The antibody fragment in this study covered a surface built from short strands, their connecting loops and a neighbouring helical stretch of a putative PUA RNA-binding domain-containing protein from saccharomyceta. Structures and outcomes alike were computed, so every effect on binding, however plausible, remains a prediction.

Target sequence: MPLNFLGTSSNSGDPTQDWTNKLVGKTVSDSSHSETNFCKKDLPQQCRVIHPGMLVTKDFRPERLNVHVREDGIVSHVQHG

Starting design, the first reference: VH: QVQLKQSGPGLVQPGGSLSITCTVSGFSLSDVHIHWVRQSPGKGLEWLGVILLDDAKVYNTPFTSRLSINKDNSKSQVFFKMNSLQSNDTAIYYCARDLNLELMIFAYWGQGTLVTVSA VL: DIQMTQSPVILSVSPGERVSFSCRASQSVRTSVHWYQQRTNGSPRLLIKYATRLLSGIPSRFSGSGSGTDFTLSINSVESEDIADYYCQQALRLPATFGAGTKLELK

This is the structural model for those sequences.
Amino acid sequence: MPLNFLGTSSNSGDPTQDWTNKLVGKTVSDSSHSETNFCKKDLPQQCRVIHPGMLVTKDFRPERLNVHVREDGIVSHVQHG
Amino acid sequence: QVQLKQSGPGLVQPGGSLSITCTVSGFSLSDVHIHWVRQSPGKGLEWLGVILLDDAKVYNTPFTSRLSINKDNSKSQVFFKMNSLQSNDTAIYYCARDLNLELMIFAYWGQGTLVTVSA
Amino acid sequence: DIQMTQSPVILSVSPGERVSFSCRASQSVRTSVHWYQQRTNGSPRLLIKYATRLLSGIPSRFSGSGSGTDFTLSINSVESEDIADYYCQQALRLPATFGAGTKLELK
Repeated sequence: MPLNFLGTSSNSGDPTQDWTNKLVGKTVSDSSHSETNFCKKDLPQQCRVIHPGMLVTKDFRPERLNVHVREDGIVSHVQHG
Repeated sequence: QVQLKQSGPGLVQPGGSLSITCTVSGFSLSDVHIHWVRQSPGKGLEWLGVILLDDAKVYNTPFTSRLSINKDNSKSQVFFKMNSLQSNDTAIYYCARDLNLELMIFAYWGQGTLVTVSA
Repeated sequence: DIQMTQSPVILSVSPGERVSFSCRASQSVRTSVHWYQQRTNGSPRLLIKYATRLLSGIPSRFSGSGSGTDFTLSINSVESEDIADYYCQQALRLPATFGAGTKLELK
């Protein structure tokens, strides 16, 4: 997994910061990893990509990664739940 | 209603540290991203980093070794700390809030904090 | 990092004239460009998001256009309150980057 080089800390032990380093500011697609893309096949099995205005269930699943994107597909933040 | 108020101006000696507190009102820090941007004669407007709604941080690469952004949601305060300042770090430093959690948009700005690094 | 180049450095106009501010990106930023106004001793003020979308409360004499690498901010009839510096900013890739600005002044 490539690391996000815009971070300042070794983020071991904080899964939200670790995924923030990998995803925020990138698109998620079938394309290979780059500075601008995260390859979707390397997302965790329990994951959903949330677009603006998308209706999602309000259930809480602590291992699920919620990947919030802008209308243009750029990841703005991530959360577990 | 939405306000970001920054602590006052600073004079820093070379090699010193900078601390700025951004106190917000009219919204909750748990609902927004807070960015830091500085403005200097040499480099103009320059994005420094962001603390996201859930405390995750992203820093601009040149600053990763000397910048720390933290917050206290219950006090409505964001804390900007930068070490090892030199003369080219003289600038006005701003905190800024996003719009609708859209990354890299600066919809509301603090009043700015002038920081002078004197030789 | 994506470089944003603004031209000209200074625009000098009379009230009522139309002006245009140019901004060019070093690579495509699609429509992810924001425009800011900064008056003397003030903080930047967001005018336009995503190249063309005027923020609530911004006068309709302001407009934006462009996509890819070439972007324009326009004021169709300049008023004295519009005297300020104007900045473009790309929002497609981290780090966010700004142009050096264009100063609008009255003759």

Binder residues are marked HC (heavy chain) or LC (light chain) and numbered sequentially along each chain, without an antibody numbering scheme. Unmarked residues belong to the target. Each candidate was made from, and compared with, the reference, the best design so far.

Tyrosine in place of HC Leu103, with phenylalanine in place of LC Leu92, gave a large predicted loss. In CDR-H3, HC Leu103 had rested against Val24 and Ser76 and made a backbone hydrogen bond to Arg70, while LC Leu92 in CDR-L3 lay on Ile74. The candidate could not be placed reliably, leaving the cause unknown.

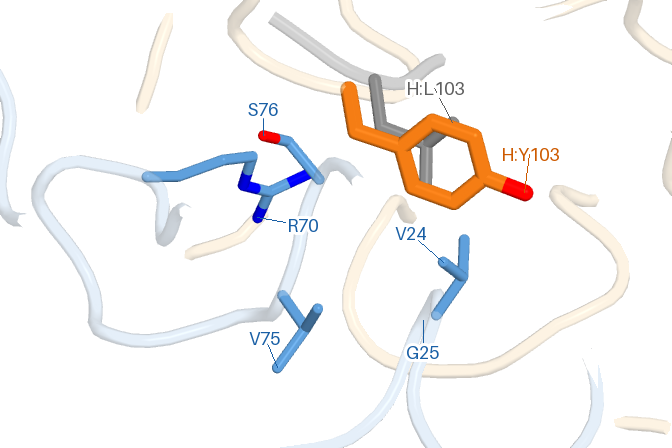
Tyrosine in place of HC Leu103 near Val24, Arg70 and Ser76, with the old side chain gray, the new one orange and target residues blue. Dashes in these pictures mark polar contacts in a single prediction; the discussion ignores those that don't recur across predictions.

The next candidate carried leucine in place of HC His33, proline in place of HC Leu101, methionine in place of HC Ile105 and glutamine in place of LC Leu94. It was expected to hurt greatly, and its position on the target was uncertain. HC His33 and HC Leu101 had flanked His77, LC Leu94 had covered Val24 and Gly25, and HC Ile105 had made no lasting contact.

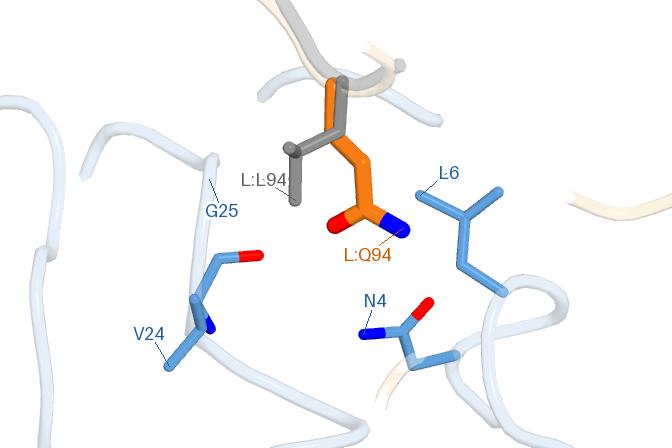
Glutamine in place of LC Leu94 by Val24 and Gly25, overlaid on the reference pose.

A large predicted loss followed from leucine in place of HC Lys57, valine in place of HC Leu101, histidine in place of LC Arg30 and aspartate in place of LC Leu92. HC Lys57 had bonded to Gln17 through its backbone, and LC Arg30 had grazed Asp72 and Ile74. Putting a charge against nonpolar Ile74 may have been costly, but no dependable structure emerged to check this.

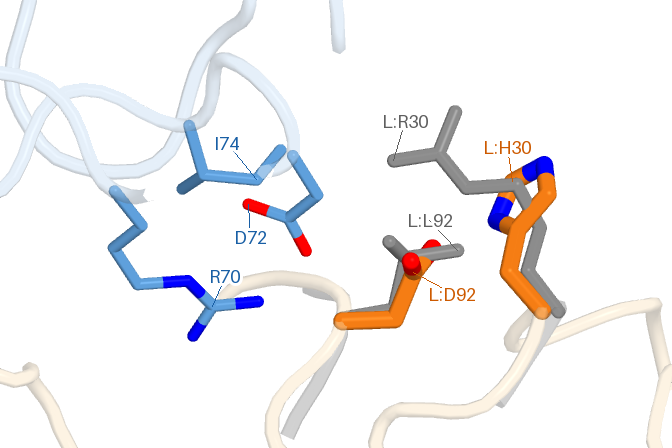
Aspartate in place of LC Leu92 and histidine in place of LC Arg30 near Asp72 and Ile74, overlaid on the reference pose.

Valine in place of HC Ala56, phenylalanine in place of both HC Leu103 and LC Leu92, and glutamine in place of LC Leu94 were together expected to hurt badly. HC Ala56 had sat against Thr20 in the helix, possibly with little room to spare. With no settled binding mode, no single replacement could be blamed.

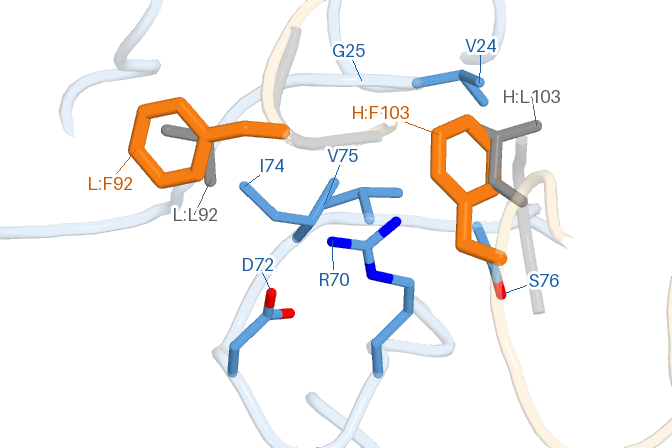
Phenylalanine in place of HC Leu103 and LC Leu92 near Val24, Arg70 and Ile74, overlaid on the reference pose.

Threonine in place of HC Leu52 and LC Leu94, serine in place of HC Leu53 and tyrosine in place of HC Ala56 produced a large predicted loss. The HC leucines, in CDR-H2, had leaned on His77. Small polar side chains may have left it and Val24 poorly covered, though the modelled placement was too doubtful to tell.

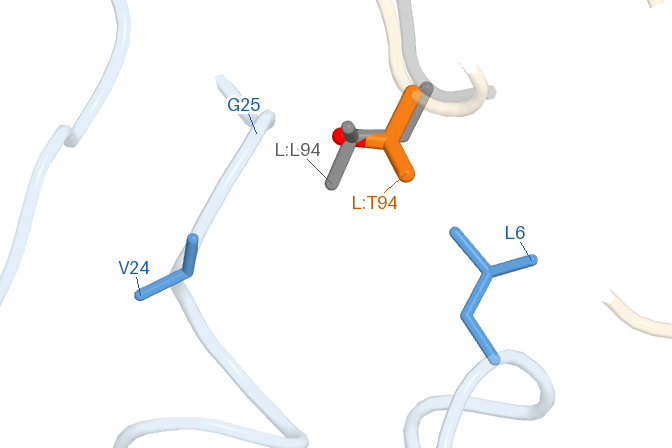
Threonine in place of LC Leu94 by Val24 and Gly25, overlaid on the reference pose.

Serine in place of HC Leu53, paired with glutamate in place of HC Tyr59, was expected to hurt severely. Again no trustworthy pose was found. Of the pair, only HC Leu53 had consistently touched the target, which hinted that its cover of His77 mattered.

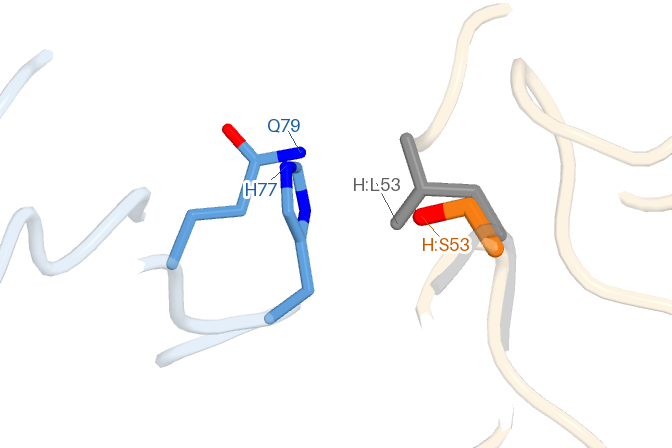
Serine in place of HC Leu53 near His77 and Gln79, overlaid on the reference pose.

Aspartate in place of HC Glu102 brought a predicted gain. The glutamate had only brushed Arg70, whereas the aspartate formed a salt bridge with it, perhaps because the shorter side chain positioned the same charge better. This candidate became the reference.

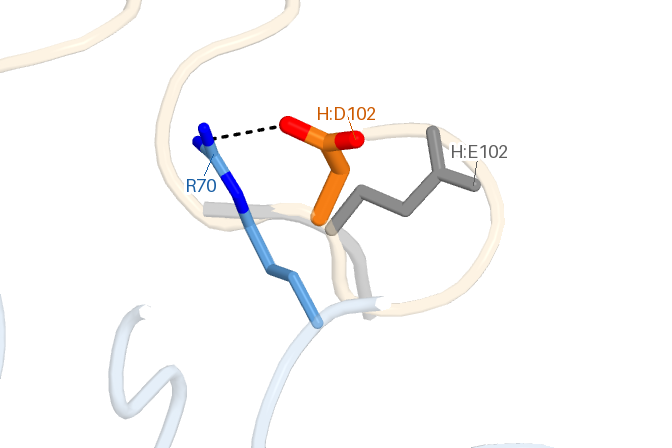
Aspartate in place of HC Glu102 beside Arg70.

Glutamine in place of HC Asp54, tyrosine in place of HC Leu103, valine in place of LC Leu55 and aspartate in place of LC Ala91 were jointly expected to help. HC Gln54 turned a glancing contact into packing on Gln79 and a hydrogen bond to the His80 backbone. HC Tyr103 traded the leucine's contact with Val24 for packing on Arg70 and a bond to the Glu71 backbone. LC Asp91 kept the backbone bond to Arg70 and added a salt bridge, while LC Val55, like its predecessor, made no lasting contact.

Nearby, HC Asp102 gave up its salt bridge and bonded to Ser76, HC Leu101 lost a backbone bond to Ser76, and LC Leu92 regained its packing on Ile74. The credit could not be divided, and all four replacements entered the reference.

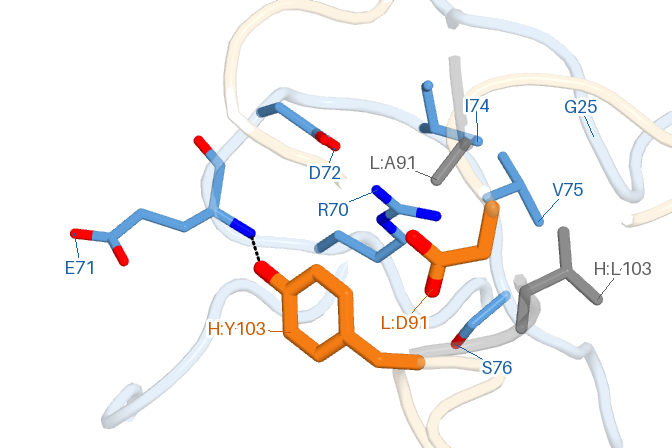
Tyrosine in place of HC Leu103 and aspartate in place of LC Ala91 around Arg70 and Glu71.

Lysine in place of LC Thr31, with phenylalanine in place of LC Leu92, left predicted binding about level. LC position 31 stayed clear of the target, and the ring lay on Ile74 as the leucine had. Neither replacement was retained.

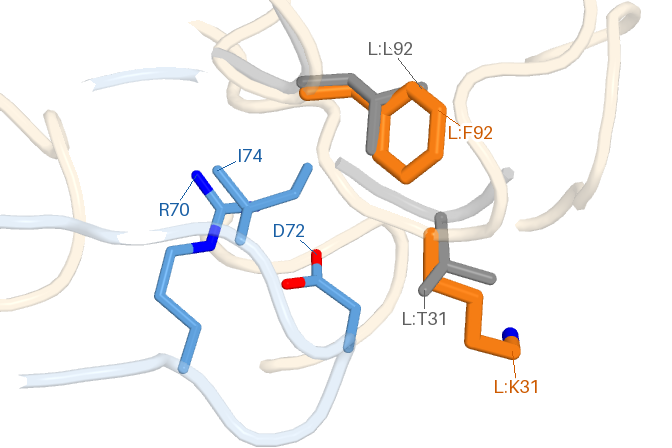
Phenylalanine in place of LC Leu92 and lysine in place of LC Thr31 near Asp72 and Ile74.

Asparagine in place of HC Asp102, again with phenylalanine in place of LC Leu92, yielded a predicted gain. The amide kept the hydrogen bond to Ser76 and also packed against it, HC Tyr103 gained packing and a further bond with Glu71, and LC Phe92 covered Ile74. With its salt bridge gone, HC position 102 may no longer have needed a charge, although this replacement was never tried alone. Both were carried forward.

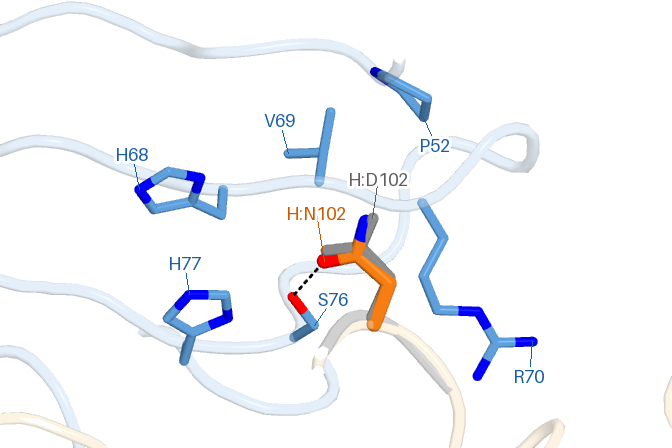
Asparagine in place of HC Asp102 near Arg70 and Ser76.

Phenylalanine in place of LC Leu94 made little predicted difference and was not kept. Either side chain covered Val24 and Gly25, so the larger ring apparently added nothing.

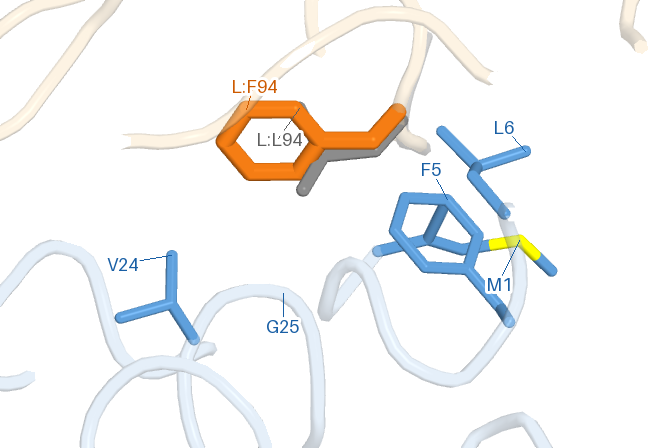
Phenylalanine in place of LC Leu94 over Val24 and Gly25.

Leucine in place of HC Asn102 and tryptophan in place of LC Asp91 were expected to hurt. The leucine, whose side chain cannot hydrogen-bond, let go of Ser76. The tryptophan kept the backbone bond to Arg70 and packed on it, but LC Ser32 lost its bond to Arg70 and HC Tyr103 loosened from Glu71. The added packing seemingly could not repay those polar contacts.

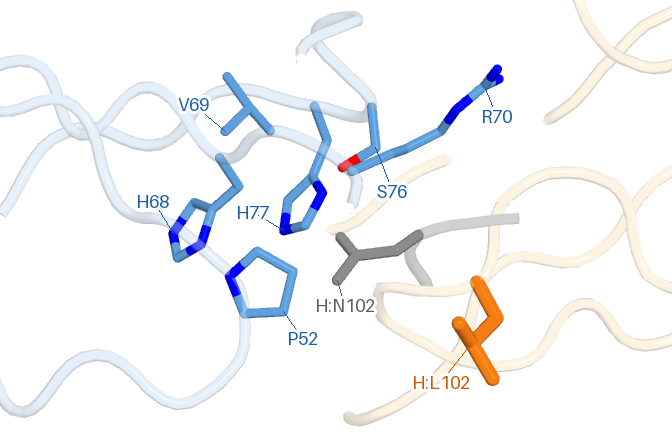
Leucine in place of HC Asn102 near Arg70 and Ser76.

With threonine in place of HC Lys57 and phenylalanine in place of HC Leu101, the predicted loss was large. The backbone bond to Gln17 survived, and the ring pressed on His77, which the leucine had lately only skimmed. However, HC Asn102 stopped packing on Ser76, and the bonds from HC Tyr103 to the Glu71 side chain and from LC Ser32 to Arg70 disappeared, suggesting that CDR-H3 had shifted.

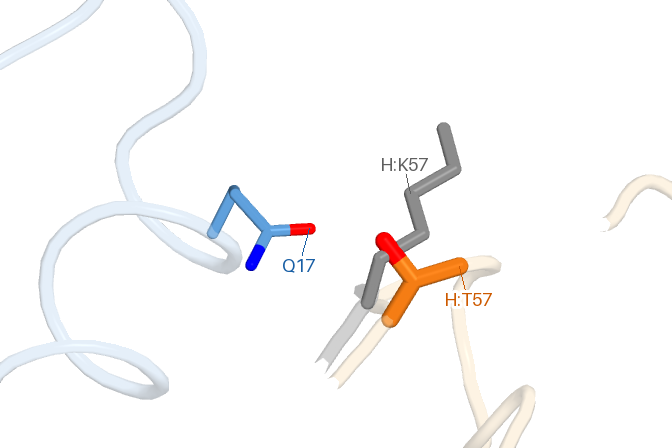
Threonine in place of HC Lys57 beside Gln17.

Glutamine in place of HC His33, in CDR-H1, was expected to hurt greatly. The histidine had packed on His77, but the flexible amide scarcely reached it. HC Leu53 also came off His77 and HC Asn102 ceased packing on Ser76, so the ring may have supported its neighbours.

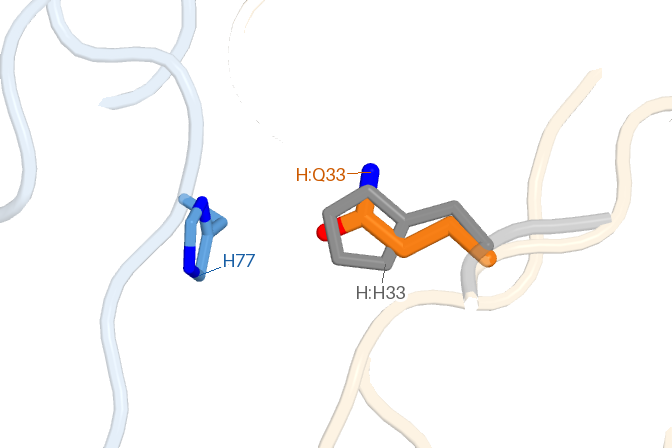
Glutamine in place of HC His33 beside His77.

Phenylalanine in place of HC His33 gave a predicted loss, milder than with glutamine. Packing on His77 persisted, but HC Tyr103 lost its packing and side-chain bond with Glu71. A ring seemed useful here, though the contacts did not explain why histidine served better.

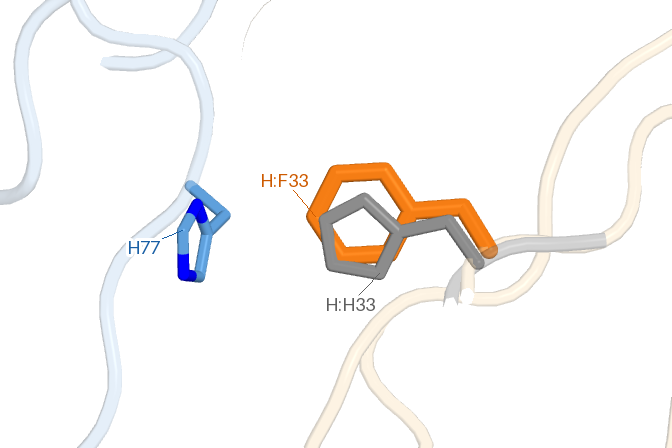
Phenylalanine in place of HC His33 beside His77.

The best design overall carried HC Gln54, HC Asn102, HC Tyr103, LC Val55, LC Asp91 and LC Phe92, with a confidently modelled interface and a large predicted gain over the start.

Final design: VH: QVQLKQSGPGLVQPGGSLSITCTVSGFSLSDVHIHWVRQSPGKGLEWLGVILLQDAKVYNTPFTSRLSINKDNSKSQVFFKMNSLQSNDTAIYYCARDLNLNYMIFAYWGQGTLVTVSA VL: DIQMTQSPVILSVSPGERVSFSCRASQSVRTSVHWYQQRTNGSPRLLIKYATRLVSGIPSRFSGSGSGTDFTLSINSVESEDIADYYCQQDFRLPATFGAGTKLELK

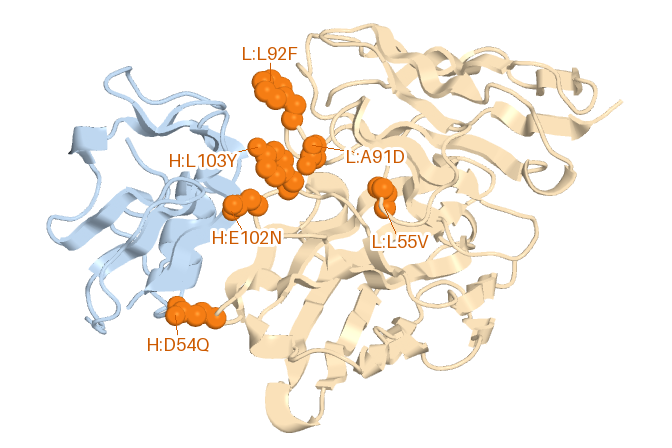
The final complex, with the target pale blue, the binder pale orange and side chains differing from the start as orange spheres.

Against this target, the predictions favored enclosing His77 with HC His33, HC Leu52 and HC Leu53. They favored amides at HC 102 for Ser76 and at HC 54 for Thr16, Gln79 and His80, with HC Tyr103, LC Ser32 and LC Asp91 engaging Arg70 and Glu71. Leucine or phenylalanine suited LC 92 over Ile74 and LC 94 over Val24 and Gly25, while HC Ala56, the backbone of HC Lys57 and LC Arg93 met Thr20, Gln17 and Thr36 respectively.

The predictions argued against replacing HC His33, against combinations that put small polar residues where leucines packed, and against trading the polar network around Arg70 and Ser76 for hydrophobic bulk. Context mattered too: HC Tyr103 and LC Phe92 fared poorly as a pair in the starting design, yet both belonged to the best one.